Mutating a nanobody against a DUF1934 family protein

The target is a DUF1934 family protein from Carnobacteriaceae, possibly just one domain of it: MRKVKINFISTIKQENVLKVKKEYIGHLIEKNHCYYLRYKDAEYGKVTVKYDKVTHTITCLWENHHVKRMVFSMEYVTEMLYQLPQSHLLLDVHTMMLNVDIFEDLLKKIVFAYQLKEKDDIFGEYTIQYDIRPC

The starting binder is this nanobody, numbered sequentially along the chain: QVQLVQSGGGLVQAGGSLRLSCAASVRLPSLALLGWYRQAPGKQRELVADITSSGITNYADSGKGRFTISRDNAKNTVYLQMNRLKPEDTAVYYCHAVDLSSRFKDAWGQGTQVTVSS

Structure prediction before any mutation:
């Protein structure tokens, strides 16, 4: 477990463009071909970002969110479950780009882009970037 | 954040009808889910109905067969038509939207009182 500084950038394109930038102090864990980035967000609680080197997939987990889990893969479409009291929304996640920079066994950067879709309807395009530094 | 402005509540006798309206600050097709919840005194907020951007509807059992959710994209408004109202339908009704452009946050209308007298 290593303490890290995390720069987070989220770009959301729908009708308008929204960019969110945040900075966190968190931990980086390497175990069994996987990297785990863990931090706490003021709104979403504990966040885990897992990169699996074997499958080339990203898994995001949020403690306090309508969306508990998302999976990103260049090889197949995944599903996002948006949970509500007595209801839910299922959307398809189409991963358009997934790049990971590892230098000397340290996870340095994660960038991925995706679309959320219901059938043929696209709700927007999303780009997520993590820059990670030892601290 | 999406703003949701409600209208259409009030007092009605049992067996009557009301139509609730909710105007959105963004175009309705950009909202992944639109819906109505209600909260009676001393109870938890509960789903009444919701509708996806593609038009798929979901109704809670309490209003099934009596309530209809619909949307009018040209008027930027979602509706709840409530027929054959019962005293147990008395509650504050809230419009709700899922806006995927706000880091997956949802939005709520201000609420409107519906009172059904016997």
């Amino acid at each position: 477990m290593r303490k890290v500084k995390i720069n987070f950038i989220s770009t959301i394109k729908q009708e308008n463009v929204l960019k969110v930038k945040k900075e966190y102090i968190g931990h980086l864990i390497e175990k069994n071909h996987c990297y785990y980035l863990r931090y706490k967000d003021a709104e979403y609680g504990k966040v885990t970002v897992k990169y699996d080197k074997v499958t080339h997939t990203i898994t995001c987990l949020w403690e306090n969110h309508h969306v508990k889990r998302m999976v990103f893969s260049m090889e197949y479409v995944t599903e996002m479950l948006y949970q509500l009291p007595q209801s839910h929304l299922l959307l398809d996640v189409h991963t358009m780009m997934l790049n990971v920079d590892i230098f000397e066994d340290l996870l340095k950067k994660i960038v991925f882009a995706y679309q959320l879709k219901e059938k043929d309807d696209i709700f927007g395009e999303y780009t997520i970037q993590y820059d990670i530094r030892p601290c | 954040q999406v703003q949701l402005v409600q209208s259409g509540g009030g007092l009605v006798q049992a067996g009557g009808s009301l139509r609730l309206s909710c105007a959105a600050s963004v175009r309705l097709p950009s909202l992944a889910l639109l819906g109505w919840y209600r909260q009676a005194p001393g109870k938890q907020r509960e789903l009444v109905a919701d509708i996806t951007s593609s038009g798929i509807t979901n109704y809670a059992d309490s209003g099934k067969g009596r309530f209809t959710i619909s949307r009018d994209n040209a008027k930027n408004t979602v509706y709840l038509q409530m027929n054959r109202l019962k005293p147990e339908d008395t509650a504050v009704y809230y419009c709700h939207a899922v806006d995927l452009s706000s880091r997956f946050k949802d939005a709520w209308g201000q609420g409107t009182q519906v009172t059904v007298s016997s």

All structures and binding effects here are computed rather than measured, and would need confirming by experiment.

The first candidate is R27K in the binder's CDR1, where the arginine forms a salt bridge with target E15. The predicted call is no change in binding. The lysine keeps the charge but finds no lasting partner, while binder S54 gains a backbone hydrogen bond to target E118. The salt bridge may be worth little, and R27 stays.

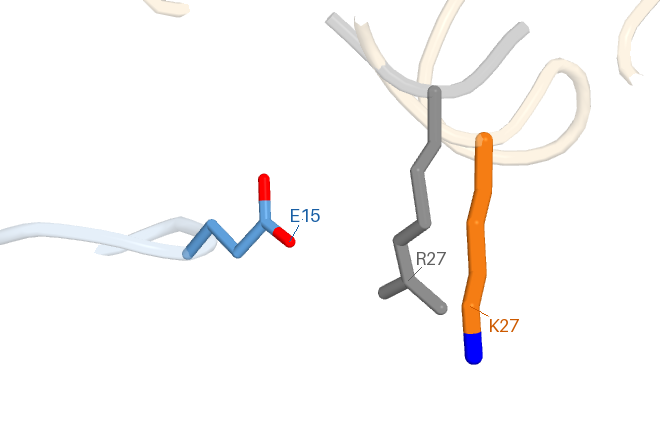
R27K beside target E15, with the old side chain in gray, the new one in orange and the target's residues in blue. These views use one predicted model apiece and draw its polar contacts as dashes; some don't hold up in repeat predictions, and the text doesn't count them.

Next comes S53A in CDR2. The serine hydrogen-bonds to target E118 and rests against target F123. Basically, this mutation pushes predicted binding upward. Alanine gives up the hydrogen bond but keeps the F123 contact. A small nonpolar group may suit that aromatic ring better than a hydroxyl, which is costly to strip of water. S53A is carried forward.

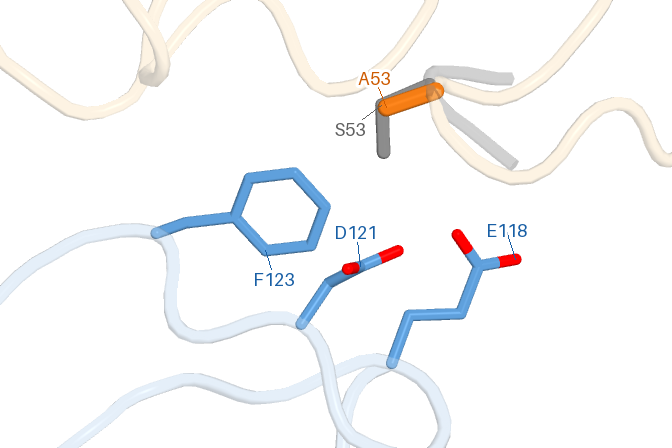
S53A with target E118, D121 and F123.

A53I puts a larger, branched side chain in place of that alanine against target F123. Once it is made, the binder is expected to grip more loosely than the best design so far. Isoleucine still meets F123, and binder S30 and S54 gain contacts, but binder L100 comes away from target L91. The extra bulk probably shifts the neighboring loops, so alanine stays.

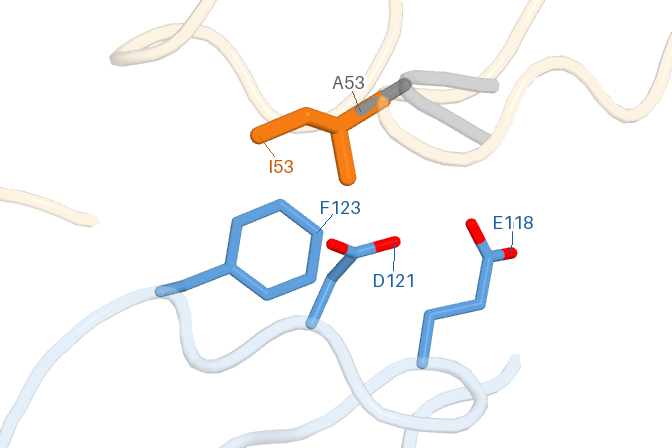
A53I with target E118, D121 and F123.

In CDR3, D106L replaces an aspartate that lies against target H66, hydrogen-bonds to it and also makes a backbone hydrogen bond with target Y82. With this mutation, modelled recognition continues about unaltered. Leucine swaps those bonds for nonpolar contact with target H66, Y82 and L84. Elsewhere, binder Y37 and S101 gain contacts while H96 and L100 lose some. It looks like an even trade, and it is not kept.

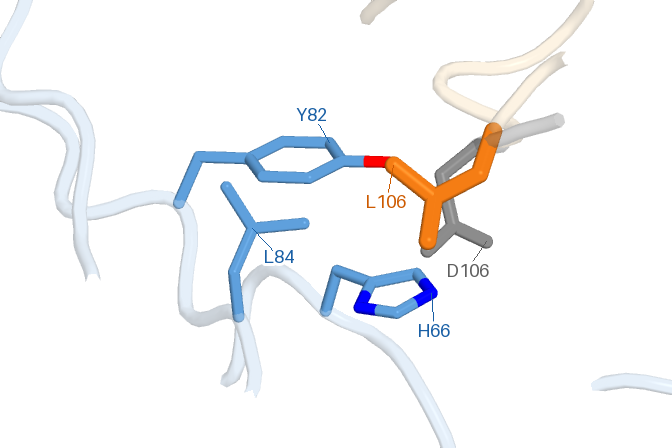
D106L with target H66, Y82 and L84.

F104L changes a CDR3 phenylalanine nestled among target H65, M80, Y82, L116 and Y126. In the prediction, it seems to hurt binding. Leucine keeps the backbone hydrogen bond that this position makes to Y82, but its side chain reaches only H65. The pocket apparently needs a broad ring to fill it, so F104 stays.

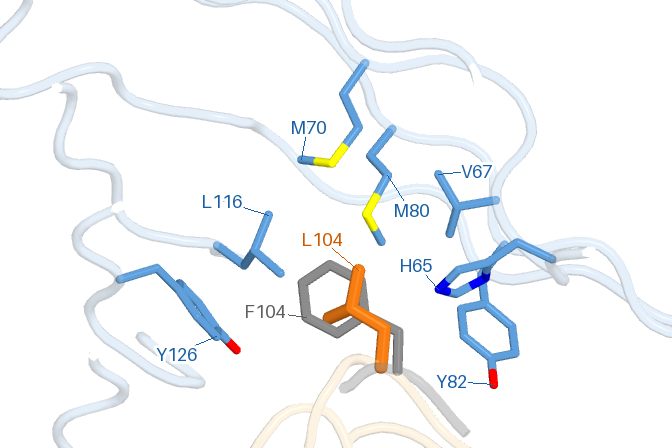
F104L with target H65, M80, Y82, L116 and Y126.

D106E lengthens the aspartate that bonds to target H66 and Y82 by one carbon. The computed verdict is that this is probably a better binder. Glutamate loses the Y82 bond but holds on to H66 and reaches target L84, which binder H96 releases. Binder F104 also picks up target V67. Aspartate offers the H66 hydrogen bond and leucine the L84 contact, so glutamate may win by offering both. It joins S53A in the best design so far.

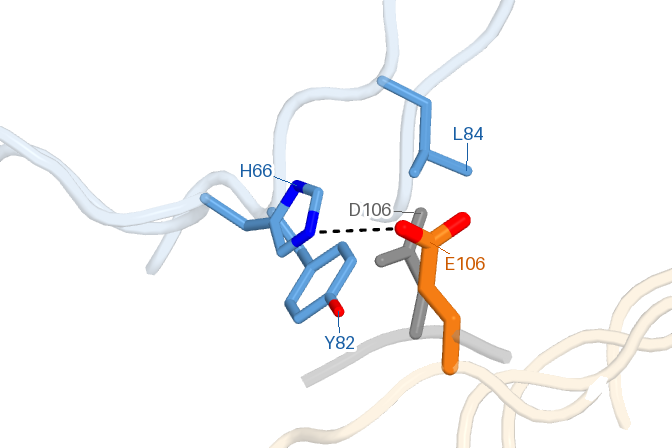
D106E with target H66, Y82 and L84.

Back in CDR1, A32L enlarges an alanine that sits against target F123. The predicted binding call is a large loss. Leucine touches more of the target, adding L89 and L91, yet binder R103 loses target V20 and binder F104 loses target V67. My reading is that forcing a bigger group into this spot disturbs how CDR3 sits. A32 stays.

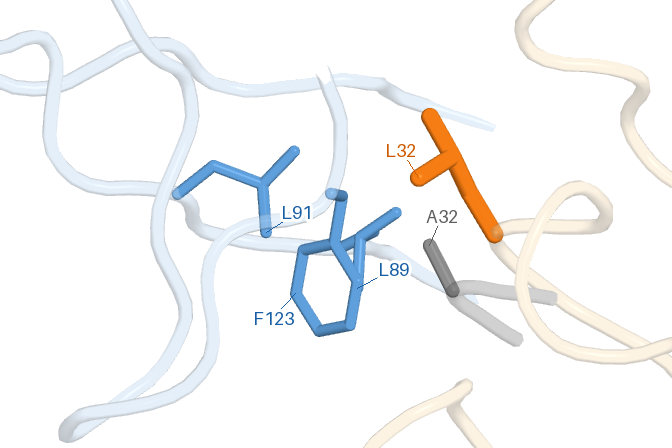
A32L with target L89, L91 and F123.

The neighboring CDR1 leucine only grazes target L84, S87 and L89, and L33W replaces it with tryptophan. This pushes modelled binding downward. The ring makes fuller contact with L84 and L89, binder Y37 engages target P85, and binder V98 reaches L84. Those gains do not explain the decline, though such a large ring may fit only with strain. The mutation is dropped.

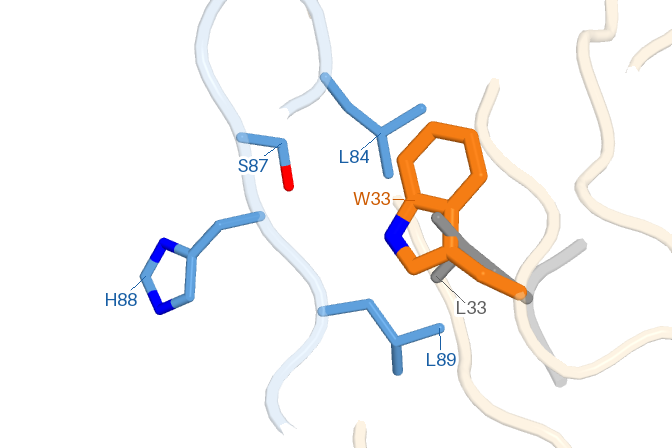
L33W with target L84, S87, H88 and L89.

S102Y changes a CDR3 serine that has no consistent contact with the target. With it in place, the binder is predicted to grip more tightly than the best design so far. Tyrosine lies across target I12, L18 and V20. Binder R103 leaves V20, gains a salt bridge to target D41 and settles against target E43, while binder F104 loses target V67. Covering a hydrophobic strand surface that serine could not reach is the likely benefit, perhaps helped by the repositioned arginine. S102Y is carried forward with S53A and D106E.

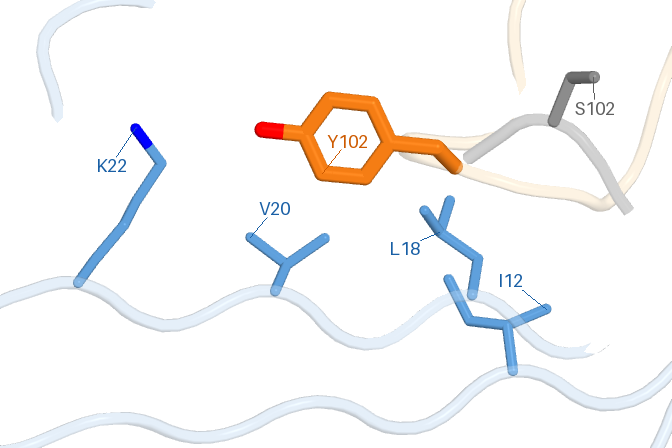
S102Y with target I12, L18, V20 and K22.

R103E reverses the charge next door. The binder's arginine bridges to target D41 and E43 and leans on E43 and Y44, though it also sits near the positive target K22. Should this mutation be made, recognition is expected to deteriorate. Glutamate pairs with K22 but gives up the arginine's salt bridges and now faces a like charge in E43, and binder Y102 slips off target V20. The acidic residues seem to matter more here than the lysine, so R103 stays.

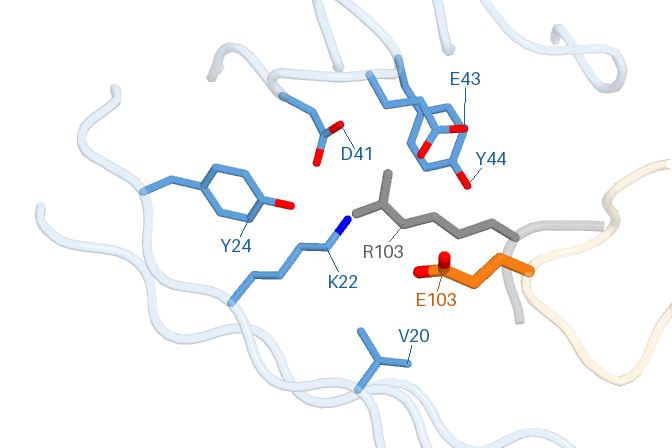
R103E with target K22, D41, E43 and Y44.

S101N alters a CDR3 serine that lightly brushes target I12 and Q14. By the prediction, it seems to hurt binding badly. Asparagine sits against Q14 and hydrogen-bonds to it, and binder F104 regains target V67. However, binder R45 in the framework loses its backbone hydrogen bond to target Q86, and binder R103 lies less closely against target E43. The larger side chain may displace the loop, although the contacts hardly account for so big a drop. Serine stays.

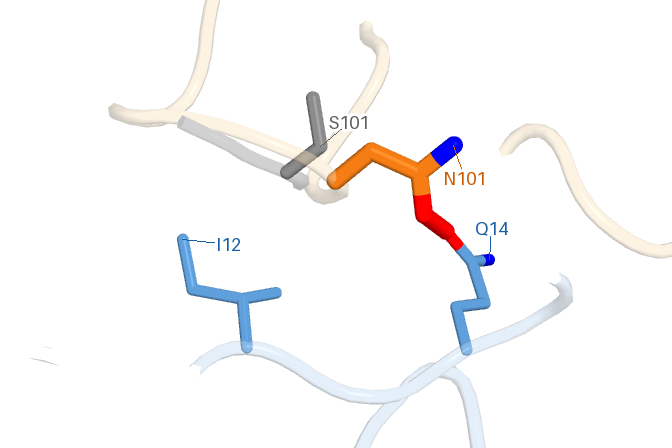
S101N with target I12 and Q14.

R103V puts a short, uncharged side chain in place of the arginine that engages target D41, E43 and Y44. The computed result is probably a much worse binder. Valine just skims target I12 and L18. Binder N58 gains a hydrogen bond to target S87, but binder R45, Y102 and K105 lose their links to target Q86, V20 and E43, respectively. Together with R103E, this suggests that a long, positive side chain both binds the acidic patch and steadies its neighbors. R103 is retained.

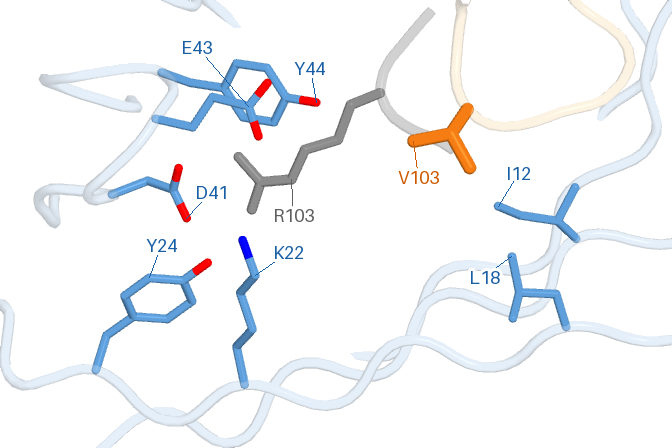
R103V with target I12, L18, D41, E43 and Y44.

In CDR2, D50S shortens an aspartate that hydrogen-bonds to target S87. The binding call is a predicted loss. Serine is left at the fringe of S87 without the bond, and binder H96 returning to target L84 does not compensate. The carboxylate's reach and strength as an acceptor are the likely difference, so D50 stays.

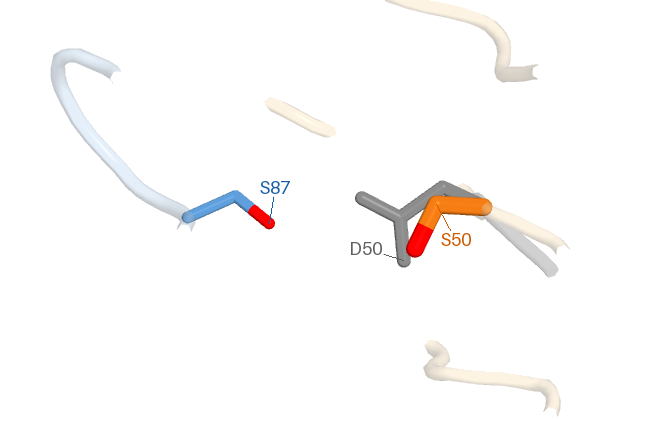
D50S with target S87.

K105N removes the charge from a CDR3 lysine that forms a salt bridge with target E43. Basically, it sends expected binding sharply downward. Asparagine has no stable contact with the target. Binder R103 also sits less snugly on E43, binder F104 loses target Y126, and the bond from binder R45 to target Q86 disappears. The lysine probably helps anchor this whole stretch of the loop, and it is kept.

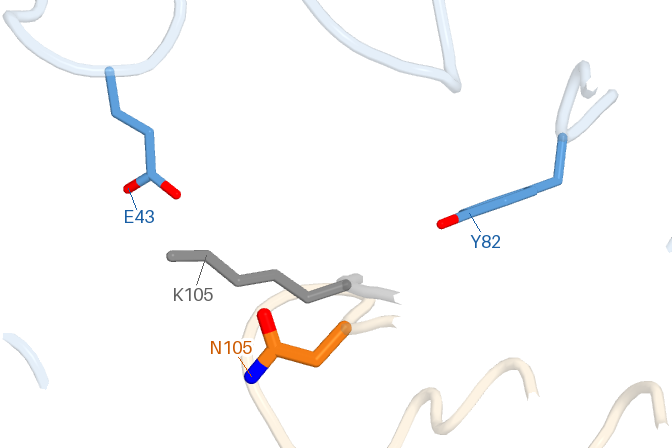
K105N with target E43 and Y82.

L33T puts a smaller, more polar residue in place of the CDR1 leucine that grazes target L84, S87 and L89. Once it is made, the binder is predicted to grip far more loosely than the best design so far. Threonine makes no lasting target contact. Binder H96 and V98 now meet L84, while binder E106 loses it and binder R103 eases off target E43. Since tryptophan also scores a predicted loss here, leucine may be a well-sized spacer that supports the surrounding residues. L33 stays.

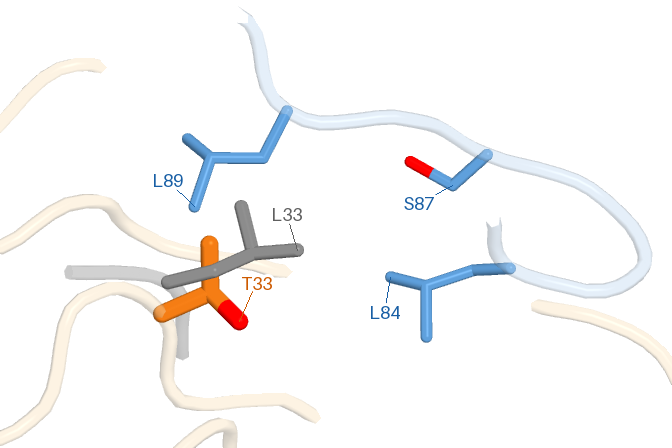
L33T with target L84, S87 and L89.

The best design overall is S53A+S102Y+D106E, predicted with a confident interface to bind far better than the starting nanobody: QVQLVQSGGGLVQAGGSLRLSCAASVRLPSLALLGWYRQAPGKQRELVADITASGITNYADSGKGRFTISRDNAKNTVYLQMNRLKPEDTAVYYCHAVDLSYRFKEAWGQGTQVTVSS

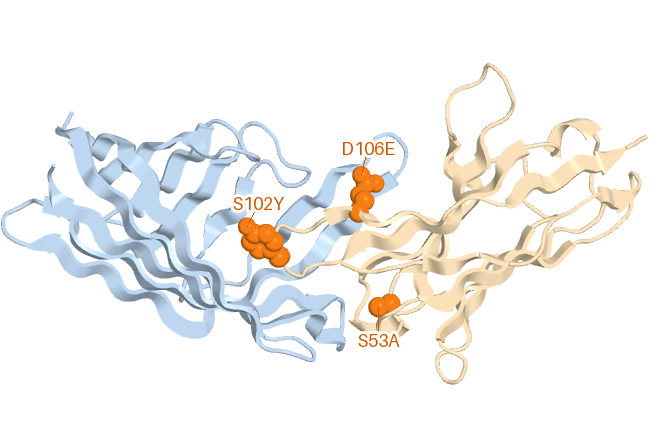
The final complex, with the target in pale blue, the binder in pale orange and the side chains that differ from the start as orange spheres.

For this target, the predictions favor an interface carried largely by CDR3. They favor an aromatic ring at binder position 104 for the pocket around target M80, Y82, L116 and Y126, and tyrosine at 102 over target I12, L18 and V20. Binder positions 103 and 105 do best with long, positive side chains facing the acidic patch of target D41 and E43. Glutamate at binder 106 reaches both target H66 and L84, and aspartate at binder 50 supplies a hydrogen bond to target S87.

Elsewhere the predictions favor modest size: alanine at binder 32 and 53 against target F123, serine at 101 and leucine at 33. The salt bridge from binder 27 looks dispensable. Avoid adding bulk at 32, 53 or 101, making 33 much larger or smaller, shrinking 104, or removing the charges at 50, 103 and 105. Extra contacts alone are a poor guide, since several candidates touch more of the target at the mutated position and are still predicted to bind less well.